# Reading a minibinder's interface with chorismate mutase

An isoleucine near the end of a helix offers a hydrophobic side chain amid the charged residues of this site. It belongs to the target, a chorismate mutase from Alphaproteobacteria, paired here with an 87-residue minibinder. Every structure and binding effect below is computed, not measured.

Target sequence: MTEVRMGVDAVDRELVQLLKRRFGYMDAAARIKPERGLVRDEPRKAQVIENVRRHAAEAGIPDQPIADLWDRLIEASIAYEFEKFDRMRG

Starting binder: GGGEEEGLSEEERKERIKRELKREFEELFEEALKELKKLGSGSKKERRKVIAEFARRALKLIQKVEEDDELFEFALEEADKYVKELQ

Co-folded model of the target and the binder:
Amino acid sequence: MTEVRMGVDAVDRELVQLLKRRFGYMDAAARIKPERGLVRDEPRKAQVIENVRRHAAEAGIPDQPIADLWDRLIEASIAYEFEKFDRMRG
Amino acid sequence: GGGEEEGLSEEERKERIKRELKREFEELFEEALKELKKLGSGSKKERRKVIAEFARRALKLIQKVEEDDELFEFALEEADKYVKELQ
Repeated sequence: MTEVRMGVDAVDRELVQLLKRRFGYMDAAARIKPERGLVRDEPRKAQVIENVRRHAAEAGIPDQPIADLWDRLIEASIAYEFEKFDRMRG
Repeated sequence: GGGEEEGLSEEERKERIKRELKREFEELFEEALKELKKLGSGSKKERRKVIAEFARRALKLIQKVEEDDELFEFALEEADKYVKELQ
């Protein structure tokens, strides 16, 4: 149904806007962190994944698939932050 | 001068928030300076930990204004300034 597809498209646009805000934090972090070694924080990554898994379960959506998506999102975020960190410092 | 209550708007609210952010960043900066002074010419590793903790706390302050681009950029500029001064 066309109306169902339009509803998902609208939700996806909202999701991308939230992702844009999330990547804004990577820009800020890259600018402020004093050392390149602080960009990757494996304990923090694990904590974030566990938090989103719990949130997904509480929301009644598939928690493991969402955690898998967040793993990829976090890795993309780390790569983005490294790139920004390096670019800002020449 | 002093503004009339008329004209106190979104702009005046943002200016008040900016002044509060400035104060909060100054407090974080002073705390970091005190810790660095205690370390003196001590371990570079310990000094880097102090600066990293400042950055962590500064990012939390920036998050408070995350939904307003103007306030976000202002907070980021303040944080950036102080991080550079600590280094």

Initially, binder helices 2 and 3 meet over that isoleucine, target I32, with salt bridges to target R21, R31 and E35 around it. Each variant is made from the running best, which is replaced only when a variant outranks it. Residues belong to the binder unless labelled as the target's.

## Helix 3 beside target R31 and I32

Problem: If we introduce A79I and D80Y, should we expect the binder to improve?

Solution: No, expect no meaningful change, so the start remains the running best. Position 79 rests on target I32 either way. Y80 gives up the salt bridge to target R31 but still lies against it, and hydrogen-bonds to the backbone of target M88. The pose shifts, pairing D69 with target K20 and bringing F72 onto target G24. Gains and losses may cancel.

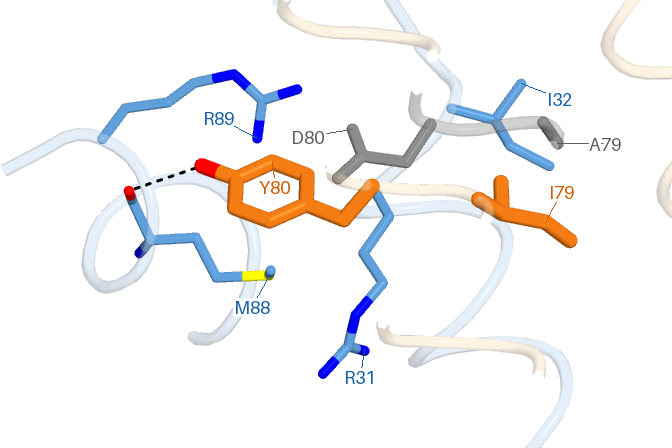
D80Y and A79I, with old side chains gray, new ones orange, and target R31, I32, M88 and R89 blue. Dashes in these pictures mark polar contacts in a single prediction; only those that persist from model to model count as bonds in the text.

## Along helix 2

Problem: Is predicted binding lower or higher after R48N and I62L?

Solution: Higher, and both mutations carry forward. N48 replaces the salt bridge to target E35 with a hydrogen bond. Position 62 goes from grazing target I32 to grazing target Y25 and A28. These contacts do not clearly explain the gain, and neither mutation can take sole credit.

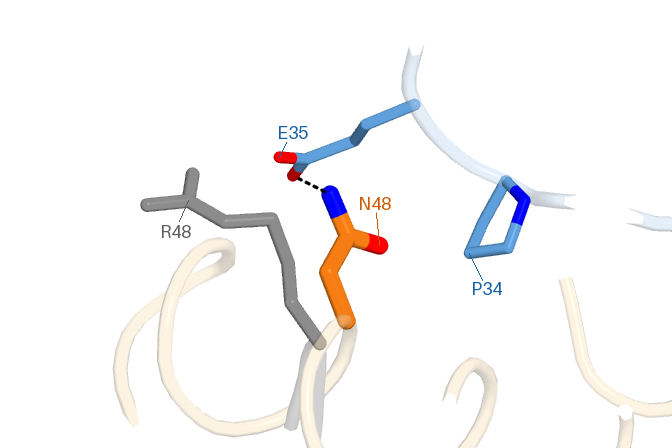
R48N beside target P34 and E35.

Problem: Do L59P and F72V make this a weaker binder in the model?

Solution: Yes, far weaker, with no reliable pose predicted. L59 normally covers target A28, A29 and I32, while F72, on helix 3, covers target G24, Y25 and A28. Proline may distort helix 2, and valine may be too small to replace the ring.

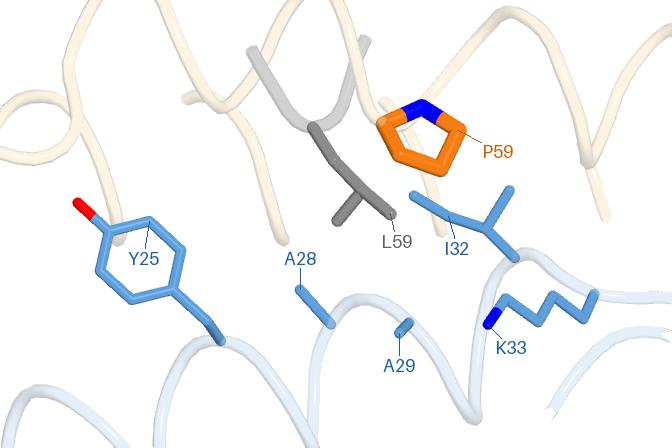
L59P among target Y25, A28, A29, I32 and K33.

Problem: Is the variant with N48R and Q63P predicted to bind more tightly or more loosely than the running best?

Solution: More tightly, and both are kept. R48 restores the salt bridge to target E35. P63 sits against target Y25 as glutamine does, while A52 leaves target P34 and E67 stops packing against target R21. Proline's compact ring may suit the tyrosine, and probably disturbs little near the helix's end, but its contribution is not isolated.

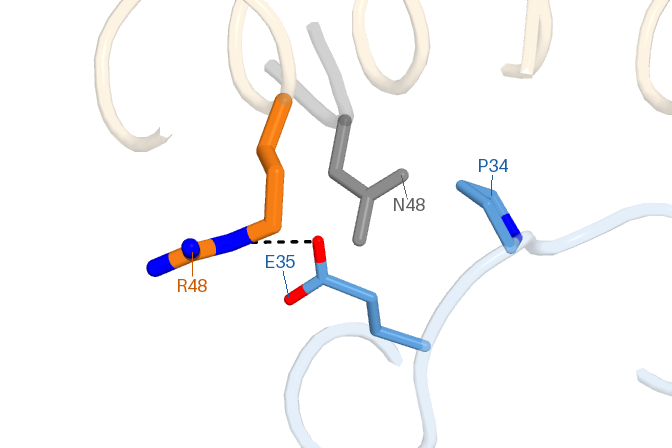
N48R beside target P34 and E35.

## The surface from target R21 to I32

Problem: Is modelled binding impaired by L59M and E66Y?

Solution: Yes, severely, and no dependable complex is predicted. In the loop, E66 forms a salt bridge with target R21 and a hydrogen bond with target Y25. Tyrosine removes that charge, while flexible methionine may fit leucine's hydrophobic patch less well. Either could be responsible.

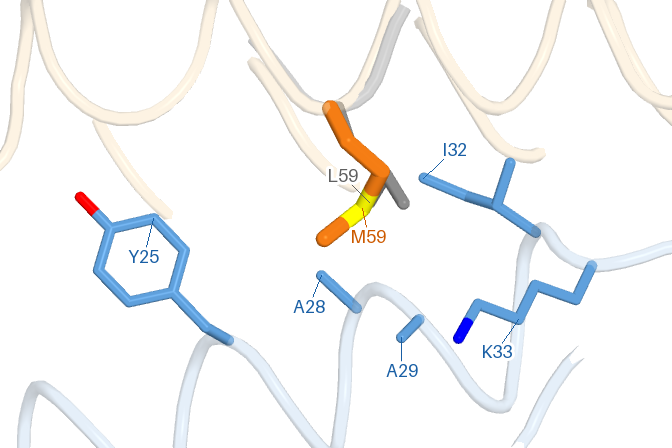
L59M among target Y25, A28, A29, I32 and K33.

Problem: If we introduce F72Q and D80I, should we expect an improvement?

Solution: No, expect a decline. I80 settles against target R31 and I32, which aspartate only brushes. However, Q72 loses the ring's hold on target Y25 and A28, and E66 stops packing against target R21. The lost aromatic surface plausibly outweighs the added contact.

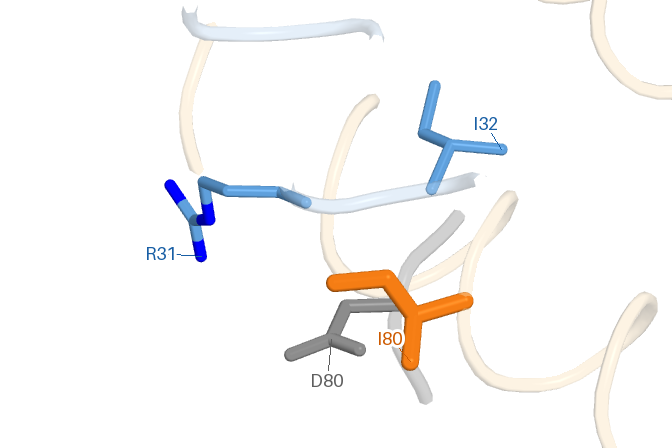
D80I beside target R31 and I32.

Problem: Is predicted binding lower or higher after L62M?

Solution: Lower. Both side chains lean on target Y25 from helix 2, so the contacts leave this unexplained. Methionine's greater flexibility may make it costlier to hold in place.

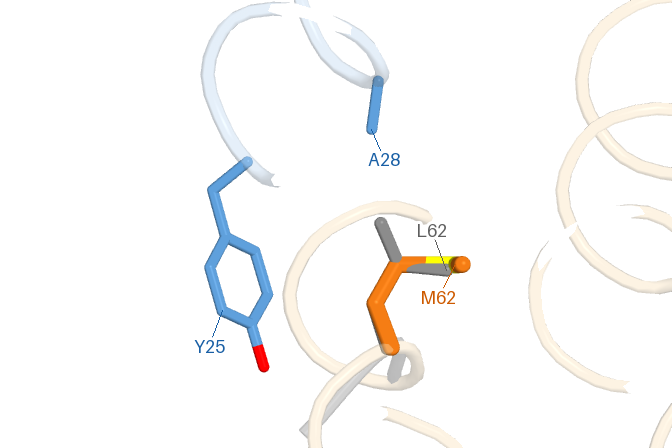
L62M beside target Y25 and A28.

## The flanks at target R21, E35 and L38

Problem: Are A52F and E66Y expected to make a weaker binder?

Solution: Yes, a much weaker one, which the model cannot place with confidence. Phenylalanine may crowd target L38, where A52 fits from helix 2. Tyrosine again removes the charge facing target R21. E66Y is common to two steep declines, which makes it suspect without proving it the cause.

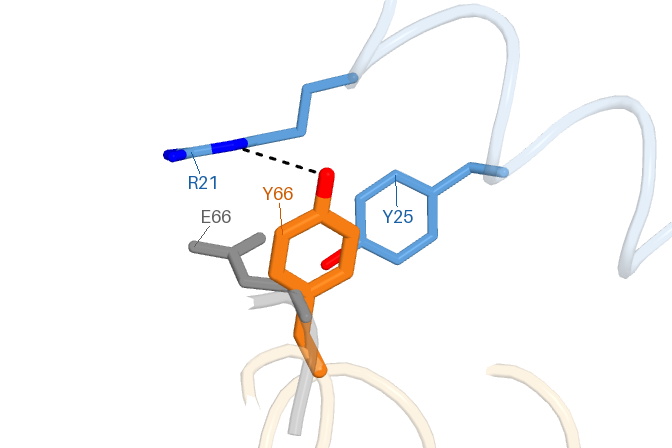
E66Y beside target R21 and Y25.

Problem: With R48H and A52R, is binding predicted to be tighter or looser?

Solution: Looser. H48 hydrogen-bonds to target E35 in place of the salt bridge, and R52 sets a long, charged side chain against hydrophobic target L38. That mismatch may matter, since the R48N and I62L variant improves despite losing the same bridge.

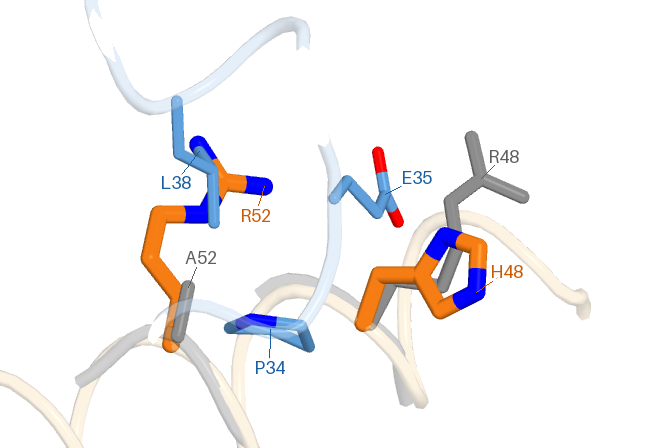
A52R and R48H near target P34, E35 and L38.

## Around the end of the target helix

Problem: Is predicted binding impaired by V83R?

Solution: Not at all; it is enhanced, and R83 joins the running best. From helix 3, valine only skims target I32 and P34. Arginine lies along both and hydrogen-bonds to the backbone of target R31, while Q87 gains packing and a backbone hydrogen bond at target P34. Carbonyls near a helix's end often welcome a positive donor, and these gains apparently outweigh the like charge of nearby target R89.

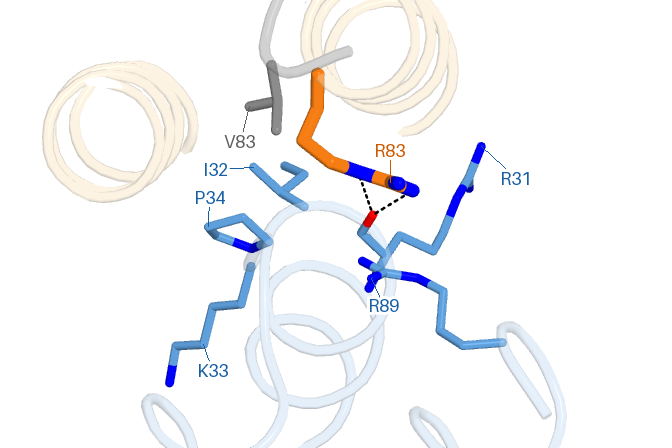
V83R among target R31, I32, K33, P34 and R89.

Problem: If we introduce A58E and L76F, should we expect the binder to improve?

Solution: No, expect a large decline, with no trustworthy pose. L76, on helix 3, nestles against target A28, R31 and I32, where phenylalanine may be too bulky. A58, on helix 2, lightly touches target I32, so glutamate could bring charge into a hydrophobic space.

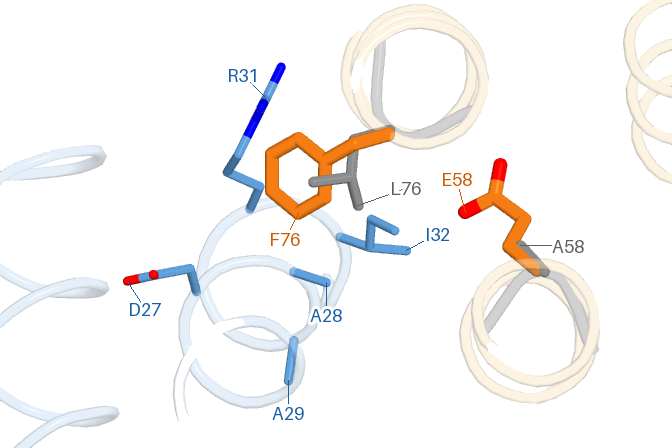
L76F and A58E, laid onto the earlier design's pose, near target A28, R31 and I32.

Problem: Is computed binding lower or higher after L76E and E77L?

Solution: Higher, and both carry forward. E76 keeps contact with target A28, leaves target I32 and forms a salt bridge with target R31. L77 rests against that arginine, which E77 hardly reaches. Meanwhile, E73 loses its own bridge to target R31, and L62 slips off target Y25. The swap may better match arginine's charged tip and hydrocarbon stem.

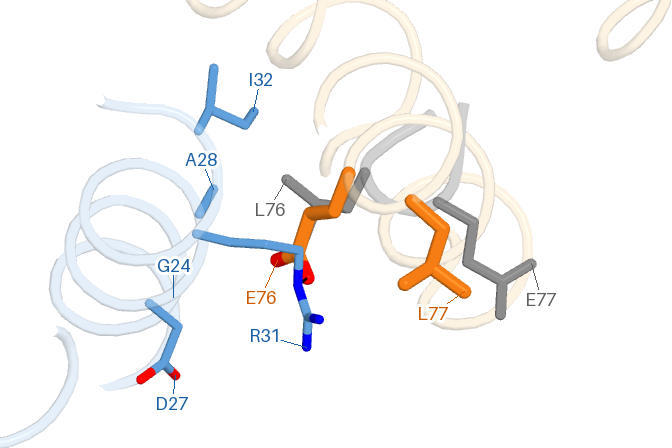
L76E and E77L near target A28, R31 and I32.

## The target loop at P34 and E35

Problem: Does R48E make this a weaker binder in the model?

Solution: Yes, weaker binding is predicted. The salt bridge and packing with target E35 give way to neighbouring negative charges. Because this mutation stands alone, the charge reversal is the likely cause.

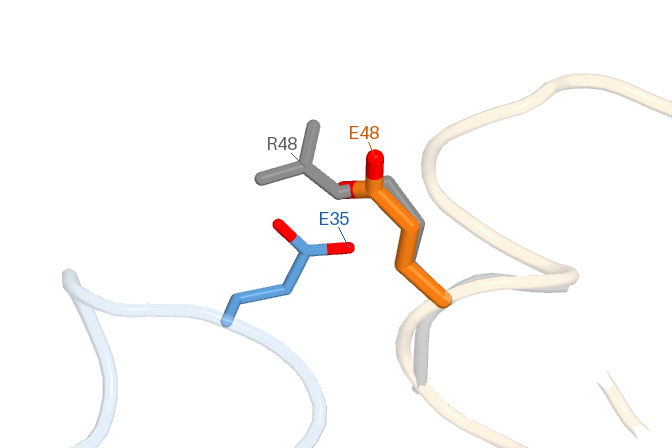
R48E beside target E35.

Problem: Should the variant with R48N and R83L bind more tightly or more loosely than the running best?

Solution: Far more loosely, by prediction, and its placement is uncertain. Leucine cannot reproduce R83's hydrogen bonds to the backbone of target R31 and I32, and asparagine cannot form a salt bridge with target E35. R48N is tolerated earlier, so suspicion falls on R83L or on losing both arginines together.

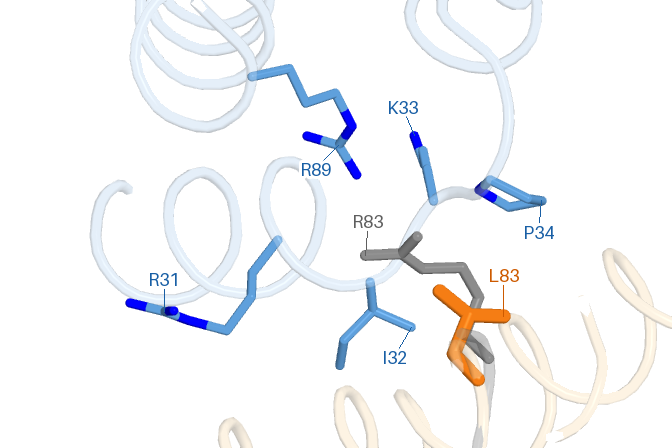
R83L among target R31, I32, K33, P34 and R89.

## The helix face at target Y25 and A28

Problem: Is modelled binding impaired by E76V and A79G?

Solution: No, it is predicted to strengthen, and both are kept. V76 trades the salt bridge to target R31 for packing against it, and still meets target A28. G79 retains only faint contact with target I32. L62 returns to target Y25, while L77 leaves target R31. Smaller side chains may let the helices settle more favorably, though their separate effects are unknown.

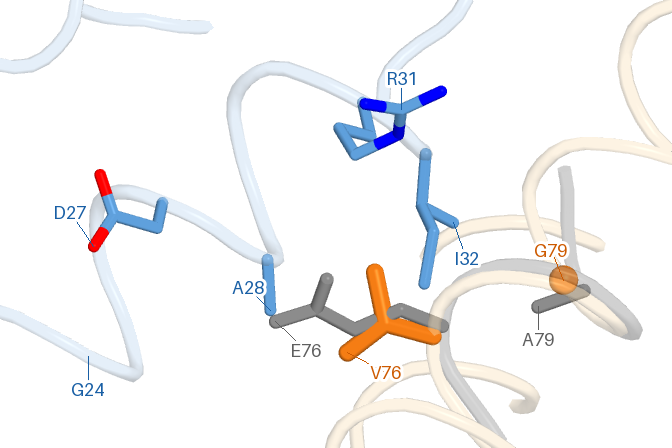
E76V and A79G near target A28, R31 and I32.

Problem: If we introduce P63F, should we expect an improvement?

Solution: No, expect a steep decline. Both residues touch target Y25, and E66 shifts its packing from target R21 to target Y25. The larger ring may displace the neighbouring loop, but the contacts hardly explain so large a drop.

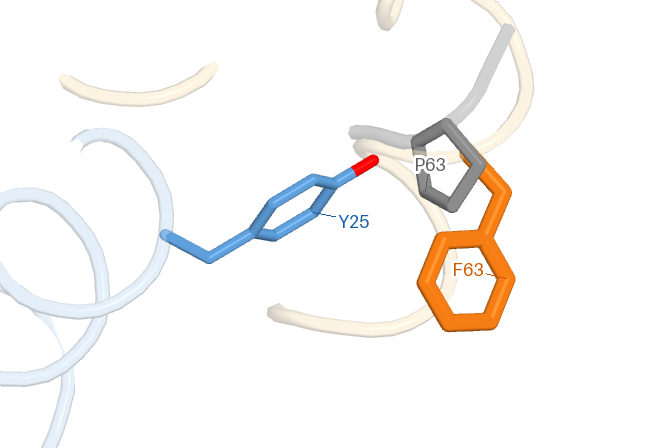
P63F beside target Y25.

## The whole interface

The overall best is the variant that adds E76V and A79G, and its predicted binding ranks far above the start's. Relative to the start, it carries I62L, Q63P, L76V, E77L, A79G and V83R.

Final binder: GGGEEEGLSEEERKERIKRELKREFEELFEEALKELKKLGSGSKKERRKVIAEFARRALKLLPKVEEDDELFEFAVLEGDKYRKELQ

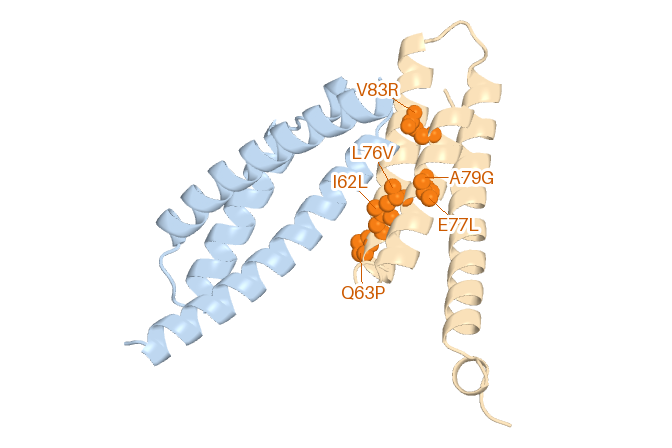
The final complex, with the target pale blue, the binder pale orange and side chains that differ from the start as orange spheres.

The predictions favor a hydrophobic centre of closely fitting side chains. A55 and L59 cover target I32, while L62, P63 and F72 surround target Y25. V76 meets target A28 and R31, although glutamate is also accommodated there, and I51 rests on target P34.

Around that centre, they favor acidic E66 and E67 facing target R21, R48 or a neutral hydrogen-bond donor such as asparagine facing target E35, and R83 and Q87 reaching the backbone of target R31 and P34.

Single mutations argue against glutamate at binder position 48, methionine at 62 and phenylalanine at 63. Paired mutations suggest, less certainly, avoiding bulk at 52 and 76, charge at 58, and replacement of L59, E66, F72 or R83.